# Fitting a nanobody to an SCP2 domain-containing protein

How does a binder grip a surface that offers mostly nonpolar side chains and few charges to pair with? That is the problem posed by this largely helical site on an SCP2 domain-containing protein from Bacillales. The binder is a nanobody (VHH) of 120 residues. Every structure and binding outcome here comes from computation, and none has been measured.

Target sequence: MRFARPSTEEVFAMIDAALKHDPAAAKGKEGVYQFDLQGEDGGIFQMIIDENGGRAVKGAEKEPNVILILEADHFKDLVAKELNPTVAFMSGKLKIKGNMGLALKLQTLLNSVNF

Starting nanobody: QVQLVESGGALVQPGGSLRLSCAASGFTVRDYDMSWYRQAPGKEREWVAAIIKGTSRTSYEDSVKGRFTISRDDARNTVYLQMNSLKPEDTAVYYCARLDMTPDEIIYYWGQGTQVTVSS

Predicted complex (target, then binder):
């Protein structure tokens, strides 16, 4: 039985709105961050950040600089601040491929977004 | 030099308790994310518990939640794992770990491990 948590698409819509509301929050975090979300309500999503700010989209629009691989439910726990990103990595819930520096910046960016 | 030395592993009966210690040298444990891992015979090393740098926040693998408690003693520069209600499934070599995540690489610092055996 599931409570009425937002869908993965809704979470990324909220991220997109947050990035557009405060483009300065993404300063210094430029890159393409891909999320390979597994399991029910999963899918491929990207955060795309450039000098003008950021946006979030469904699908693989651009070549990713870093890929984060985890279950959709764990991703939702991360953005809700119910799962610590370092713990997610230690426990094997989160796998990271590509630019580790960007992955660390993503942690800071997502922590600044209120859900 | 970074060193981690585990101790306290023993043979205990099911339902028993143990406290493991991880004495650290070469760094201040409060400044780093510290964790316990375990490795049972024929299995991969698995995460058990973590305590977050600079805080009292802890996290646990589901199978040990409510039975195990990680803690840190800043004065002794030591991390503990209190293990209660031990089960045969908890039999493993337990490792203390410091994880460094840098822009260039991920580095683990491990101790030598301490054997815990839960058997009647």
């Amino acid at each position: 039985m599931r409570f009425a948590r937002p869908s993965t698409e809704e979470v990324f819509a909220m991220i997109d709105a947050a990035l557009k509301h405060d483009p300065a929050a993404a300063k210094g975090k430029e890159g393409v961050y891909q999320f390979d979300l597994q399991g029910e309500d999963g899918g491929i999503f990207q955060m795309i950040i450039d000098e003008n700010g950021g946006r979030a989209v469904k699908g693989a629009e651009k070549e990713p600089n870093v890929i984060l691989i985890l279950e959709a439910d764990h991703f939702k726990d991360l953005v809700a601040k119910e799962l610590n990103p370092t713990v997610a990595f230690m426990s094997g819930k989160l796998k990271i491929k590509g630019n580790m520096g960007l992955a660390l910046k993503l942690q800071t960016l997502l922590n600044s977004v209120n859900f | 030099q970074v060193q981690l030395v585990e101790s306290g592993g023993a043979l205990v009966q099911p339902g028993g308790s143990l406290r493991l210690s991880c004495a650290a040298s070469g760094f201040t444990v409060r400044d780093y994310d510290m964790s316990w891992y375990r490795q049972a015979p024929g299995k991969e090393r698995e995460w058990v518990a973590a305590i977050i740098k600079g805080t009292s926040r802890t996290s646990y693998e589901d199978s040990v939640k409510g039975r195990f408690t990680i803690s840190r003693d800043d004065a002794r520069n030591t991390v503990y794992l209190q293990m209660n209600s031990l089960k045969p499934e908890d039999t493993a070599v337990y490792y203390c770990a410091r994880l460094d995540m840098t822009p260039d690489e991920i580095i683990y610092y491990w101790g030598q491990g301490t054997q815990v055996t839960v058997s009647s």

Residues are numbered sequentially along each chain, not by an antibody scheme. At the start, the nanobody's framework Trp47 lies against target Val87, Met90 and Ser91, and its Tyr37 hydrogen-bonds to the backbone of target Met90. In CDR3, binder Pro103 makes a backbone-to-backbone hydrogen bond with target Gly101 and rests on target Leu104.

Each step edits the baseline, meaning the best design so far.

## Around target Val87, Phe89 and Met90

Q: Binder Tyr108, in CDR3, grazes target Phe89 and Met90. How would you describe the impact of Y108F on predicted binding?

A: Negligible, most likely, and the baseline stays. The phenylalanine settles against target Phe89 with no evident benefit, which suggests that the tyrosine hydroxyl matters little.

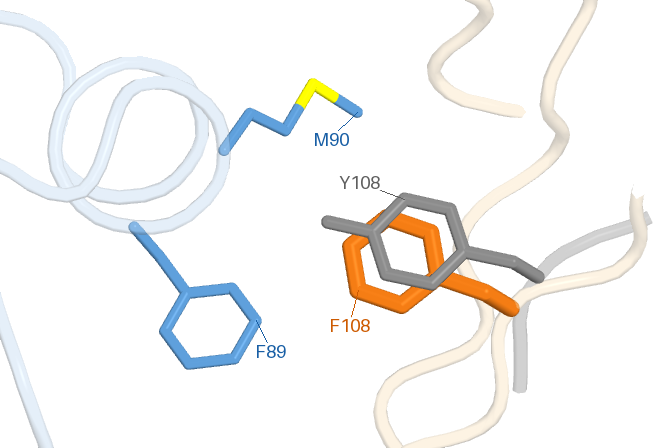
Y108F beside target Phe89 and Met90, with the old side chain gray, the new one orange and target residues blue. Each close-up shows one of several predicted models, with close polar atoms joined by dashes; the discussion ignores those that don't recur across predictions.

Q: Binder Ser59, in CDR2, rests on target Val87. Is the predicted effect of S59V on affinity enhancing, neutral or detrimental?

A: Strongly detrimental. No reliable bound arrangement emerges. Valine branches right next to the backbone, a shape that may fit poorly here despite the nonpolar neighbor.

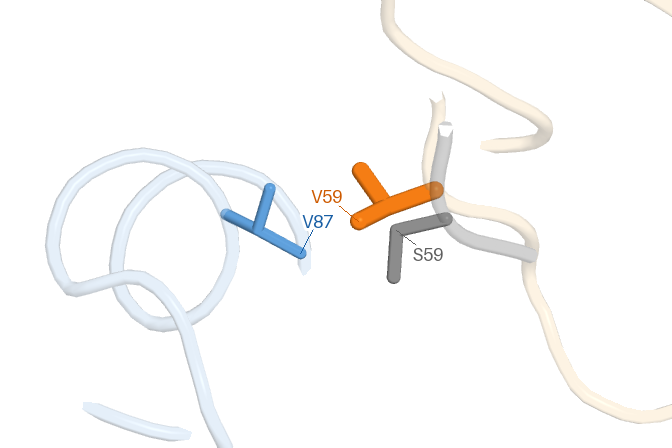
S59V beside target Val87.

Q: Binder Ser35, in CDR1, lightly touches target Met90, while binder Tyr108 grazes target Phe89 and Met90. Does S35T/Y108A strengthen modelled binding?

A: No, binding is predicted to get much weaker, and the nanobody cannot be placed with confidence. The added methyl group, the lost ring or both could be responsible.

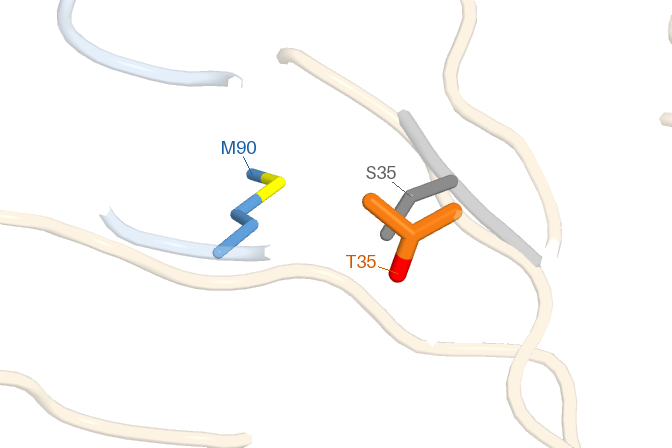
S35T beside target Met90.

Q: Binder Ala50, in CDR2, just reaches target Val87 and Met90, and binder Met101, in CDR3, lies against target Leu104. Is the A50W/M101H variant predicted to be a stronger binder?

A: No, a far weaker one, with no dependable model of the complex. Tryptophan may overfill the alanine's space, or histidine may be too polar to replace methionine. This step cannot separate the two.

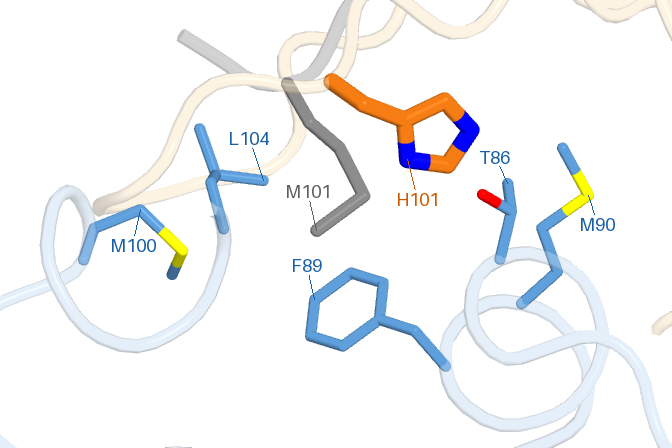
M101H, with the variant laid onto the earlier pose, near target Thr86, Phe89, Met90, Met100 and Leu104.

## CDR3 and CDR1

Q: Binder Ile107, in CDR3, has no lasting contact with the target. Is predicted binding enhanced by I107R?

A: Yes, enhanced, and I107R enters the baseline. The arginine makes no lasting contact either, although binder Ser35 now sits against target Met90. Direct contacts do not explain the gain. A charged side chain may suit a position away from the target, or alter how the loop sits.

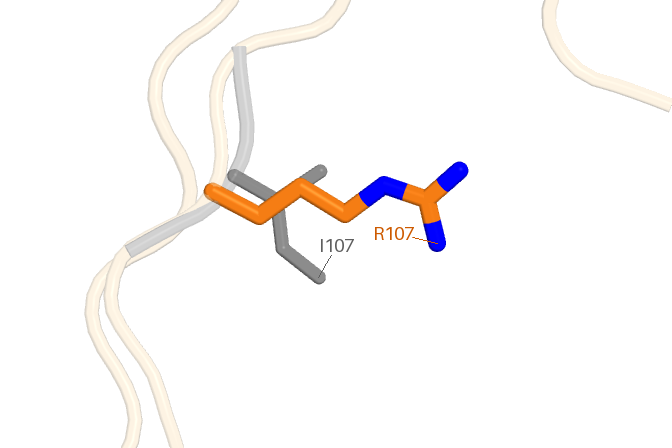
I107R, with no target residue close enough to be drawn.

Q: Binder Asp33, in CDR1, leans on target Thr86. How would you describe the impact of D33P on predicted binding?

A: Negative, most likely, so Asp33 stays. Proline still meets target Thr86, and binder Tyr108 closes on target Phe89, so lost contact is not the explanation. The cost may come from removing the charge or constraining the backbone.

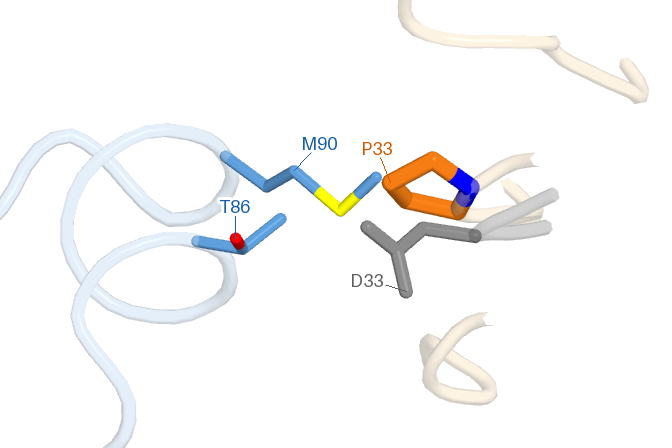
D33P beside target Thr86 and Met90.

Q: D33Q replaces the same aspartate, next to target Thr86, with a longer, neutral amide. Classify its predicted effect on affinity: enhancing, neutral or detrimental?

A: Detrimental, by a wide margin. The nanobody's placement becomes uncertain. Polarity alone seems insufficient here, and aspartate's short reach or its charge may be what counts.

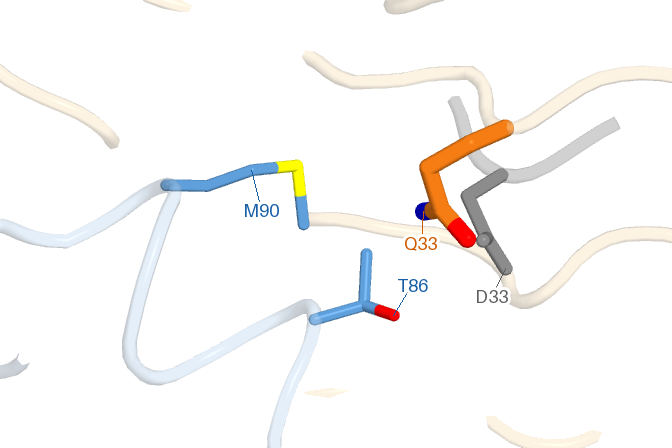
D33Q beside target Thr86 and Met90.

Q: Binder Asp33 contacts target Thr86, and binder Ile106, in CDR3, lies across target Phe89 and Met100. Does D33N/I106M strengthen modelled binding?

A: No, it gets far weaker in the prediction, which yields no convincing complex. Asparagine keeps roughly the shape of aspartate without the charge, so a role for that charge is plausible. The flexible methionine could equally be at fault.

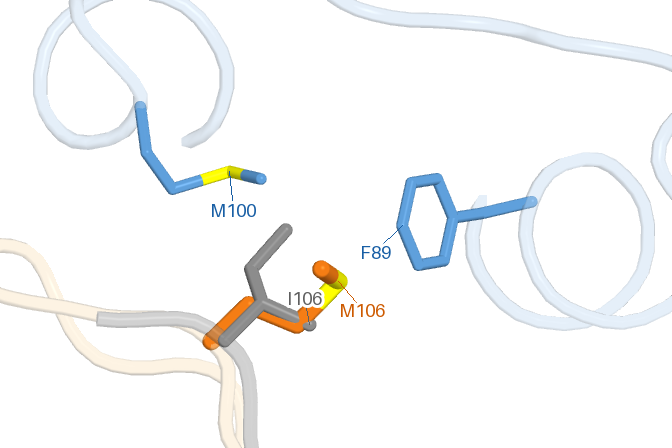
I106M beside target Phe89 and Met100.

Q: Binder Ile106 rests on target Phe89 and Met100, and binder Tyr108 skims target Phe89 and Met90. Is the I106L/Y108W variant expected to be a stronger binder?

A: No, it is predicted to be weaker. Leucine keeps both of isoleucine's partners, while tryptophan lies against target Met90 rather than Phe89. The larger ring may sit less well, but neither edit is tested alone.

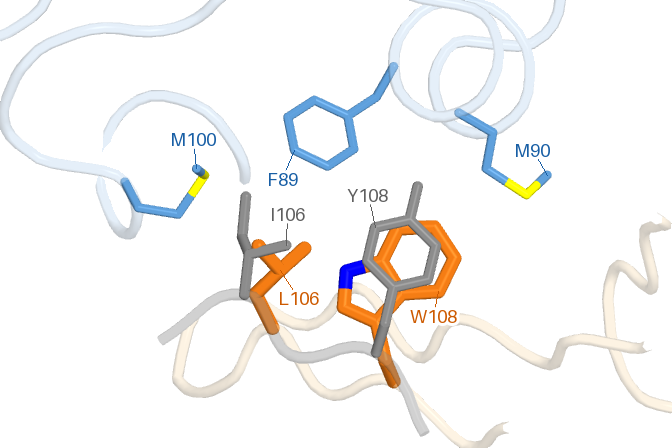
I106L/Y108W beside target Phe89, Met90 and Met100.

Q: D33L puts a nonpolar side chain where binder Asp33 meets target Thr86. Is predicted binding enhanced?

A: No, greatly diminished, and no trustworthy pose remains. Leucine branches at the same carbon as aspartate but has neither its charge nor its hydrogen-bonding ability. Together with the proline and glutamine results, this suggests that the carboxylate matters, although no salt bridge to the target is seen.

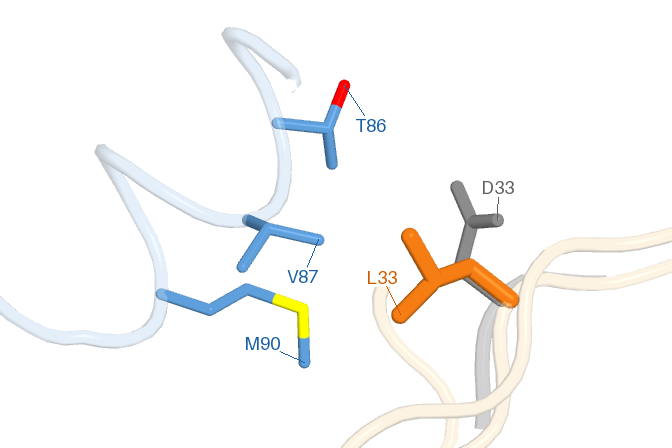
D33L beside target Thr86, Val87 and Met90.

## From target Met90 to Met100

Q: In the baseline, binder Ser35 sits against target Met90. How would you describe the impact of S35Y on predicted binding?

A: Very negative, most likely. The complex can no longer be modelled reliably. Since a serine already reaches the methionine, there is probably no room for an aromatic ring.

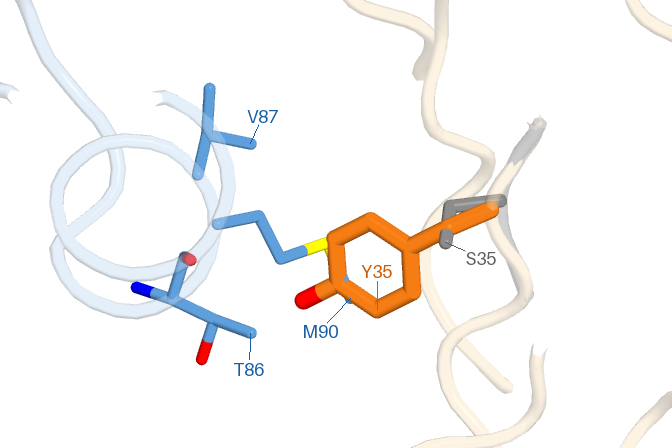
S35Y, with the variant laid onto the earlier pose, near target Thr86, Val87 and Met90.

Q: Y108R puts a positive charge where binder Tyr108 brushes target Phe89 and Met90. Is the predicted effect on affinity enhancing, neutral or detrimental?

A: Detrimental. Arginine brushes the same residues, while target Met90 loses its close contact with binder Ser35 and meets binder Asp33 and Ala50. A flexible, charged chain probably suits this nonpolar patch less well than a flat ring does.

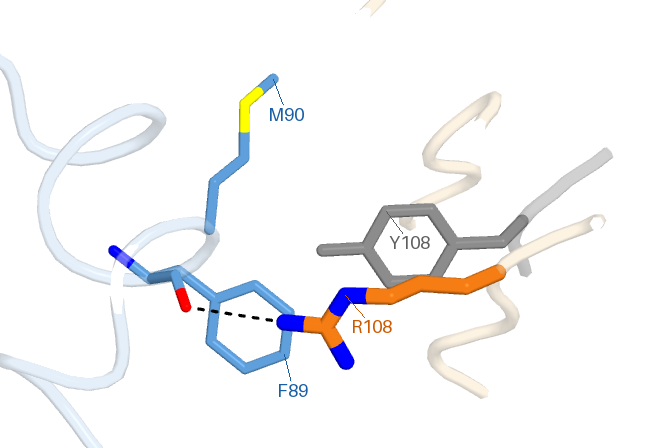
Y108R beside target Phe89 and Met90.

Q: Binder Leu99, in CDR3, presses on target Phe89 and Met90. Does L99V strengthen modelled binding?

A: No, predicted binding gets weaker. Valine keeps target Met90 but loses Phe89, and binder Ser35 loosens from target Met90. Both side chains are nonpolar, so leucine's extra length is the likely advantage.

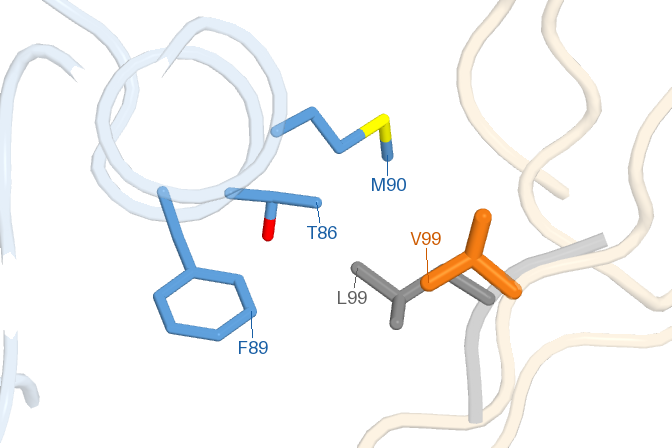
L99V beside target Thr86, Phe89 and Met90.

Q: Binder Ile106 covers target Phe89 and Met100. Is the I106W variant predicted to be a stronger binder?

A: No, it is expected to bind about as well, and the baseline is unchanged. Tryptophan keeps both partners and adds target Ile96, Ala103 and Leu104, while binder Tyr108 settles on target Phe89. There is evidently room for a ring, but the cost of fitting one so large may cancel the wider contact.

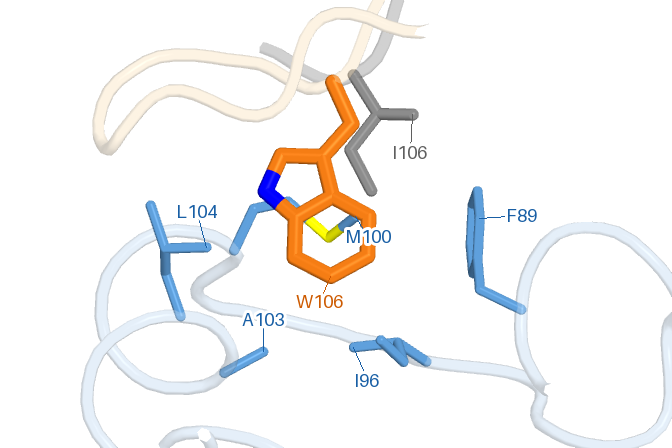
I106W among target Phe89, Ile96, Met100, Ala103 and Leu104.

Q: S35R places a long, charged side chain where binder Ser35 meets target Met90. Is predicted binding enhanced?

A: No, sharply diminished, with no credible bound structure. As with tyrosine, crowding is the likely cause, and burying a charge against methionine could add to it.

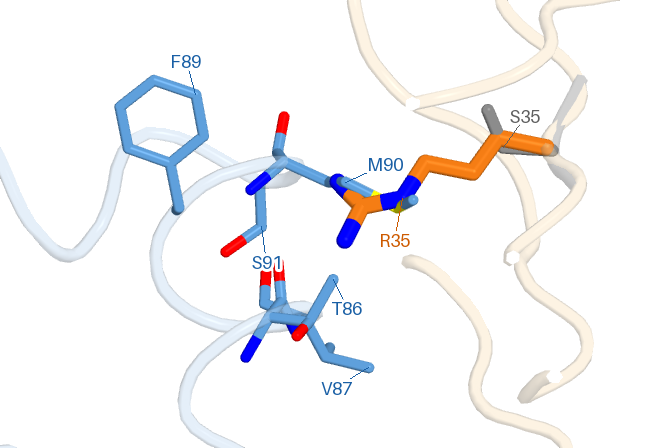
S35R, with the variant laid onto the earlier pose, near target Thr86, Val87, Phe89, Met90 and Ser91.

Q: Binder Tyr108 still makes only glancing contact with target Phe89 and Met90. How would you describe the impact of Y108D on predicted binding?

A: Strongly negative, most likely. The prediction finds no secure placement. Aspartate removes the ring and puts a strongly hydrated charge near nonpolar groups. It may fare worse than arginine because it lacks a long hydrocarbon stem.

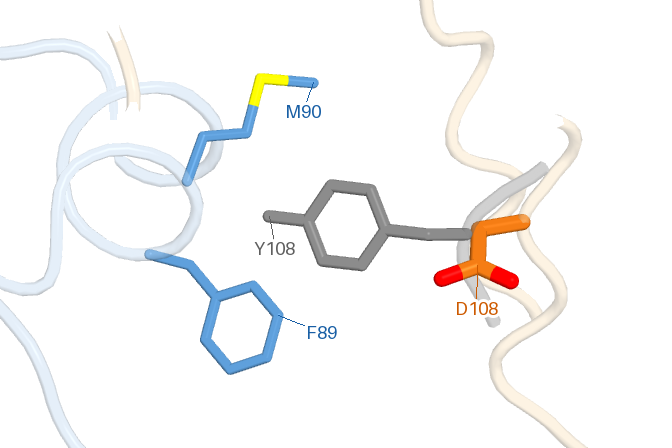
Y108D beside target Phe89 and Met90.

## CDR2 near target Asn84, and CDR3 near Phe89

Q: Binder Ile52, in CDR2, only skims target Asn84 and Val87. Classify the predicted effect of I52L on affinity: enhancing, neutral or detrimental?

A: Enhancing, and I52L joins I107R in the baseline. Leucine rests against target Val87, and binder Tyr108 closes on target Phe89. Moving the branch one carbon outward probably lets the same nonpolar volume fit better.

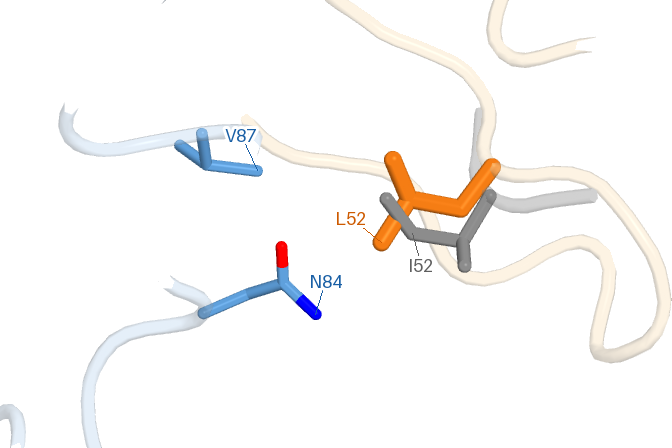
I52L beside target Asn84 and Val87.

Q: Binder Ser59 touches target Val87, and binder Ile106 lies on target Phe89 and Met100. Does S59W/I106F strengthen modelled binding?

A: Yes, it is predicted to strengthen binding, and both edits enter the baseline. Binder Trp59 spans target Asn84 and Val87, while binder Phe106 meets target Phe89, Ile96, Met100 and Leu104. A flat indole may cover surface that valine could not, and the phenyl ring may fill the nonpolar patch more comfortably than tryptophan did. The edits arrive together, so neither takes the credit alone.

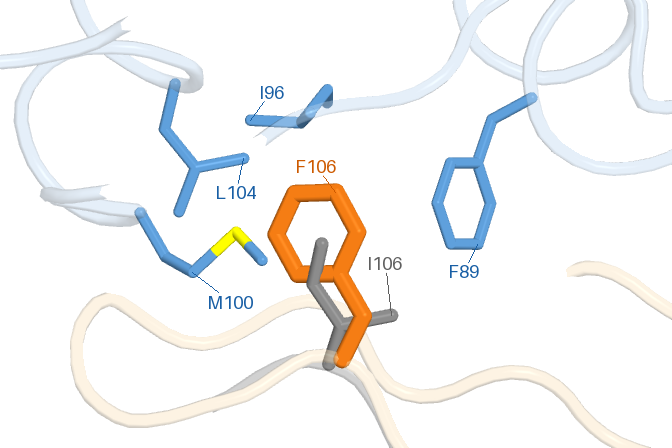
I106F among target Phe89, Ile96, Met100 and Leu104.

Q: In this baseline, binder Leu52 lightly touches target Asn84, Thr86 and Val87, and binder Tyr108 rests on target Phe89. Is the L52Y/Y108M variant predicted to be a stronger binder?

A: No, a much weaker one, and the nanobody shifts on the target. Binder Tyr52 hydrogen-bonds to the backbone of target Glu82 and Asn84 and lies against target Leu83, Asn84 and Val87. Binder Met108 meets target Met90 instead of Phe89.

Elsewhere, binder Asp33 gains a hydrogen bond to target Asn84, binder Tyr37 leans on target Met90, and binder Ala50 trades target Met90 for Val87. However, binder Trp47 loses target Val87, and binder Trp59 loses target Asn84. The new hydrogen bonds apparently do not repay the disturbed aromatic contacts, though either edit could be the cause.

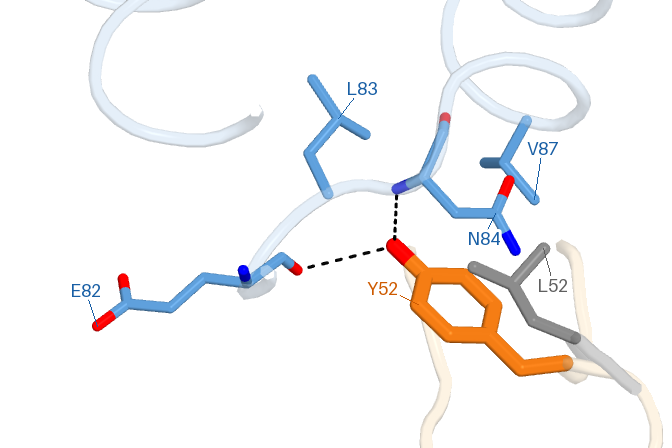
L52Y, with the old binder laid onto the new pose, near target Glu82, Leu83, Asn84 and Val87.

## The whole interface

The best design is I52L/S59W/I106F/I107R. It is predicted to bind far better than the starting nanobody, and its interface is modelled with confidence.

Final nanobody: QVQLVESGGALVQPGGSLRLSCAASGFTVRDYDMSWYRQAPGKEREWVAAILKGTSRTWYEDSVKGRFTISRDDARNTVYLQMNSLKPEDTAVYYCARLDMTPDEFRYYWGQGTQVTVSS

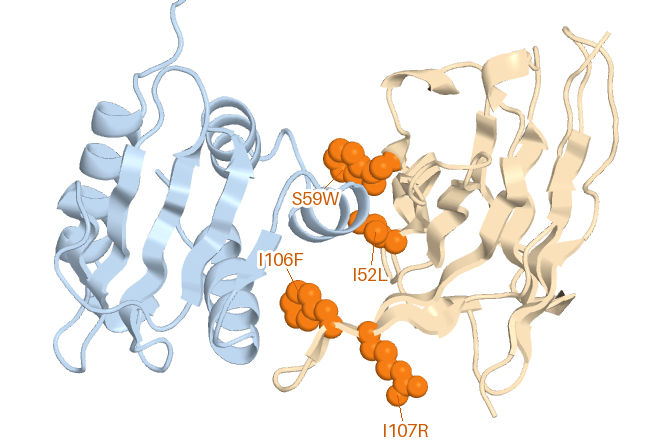
The whole final complex, with the target pale blue, the binder pale orange and the side chains that differ from the start as orange spheres.

The predictions favor a binder that encloses target Val87, Phe89 and Met90 with well-fitted, mostly nonpolar side chains. Binder Trp47 and Leu99 supply much of that cover, and position 99 appears to need leucine's reach. Binder Tyr37 and Pro103 add hydrogen bonds to the target backbone, though they and Trp47 are never edited, so their importance is inferred from structure alone.

Around this center, the predictions favor tyrosine or phenylalanine at binder position 108 and leucine at 52. They also favor the pairing of binder Trp59, over target Asn84 and Val87, with binder Phe106, against target Phe89, Ile96, Met100 and Leu104. Aspartate is preferred at binder position 33 and arginine at 107, for reasons the contacts do not settle.

Binder position 35, facing target Met90, does best small. The same may hold for position 50, which is enlarged only in a paired edit. The predictions disfavor bulk at 35, valine at 59 or 99, charge at 108 and every tested replacement of Asp33. A longer list of contacts is no guarantee of better predicted binding, and added contact appears to help most when the fit around target Phe89 and Met90 is preserved.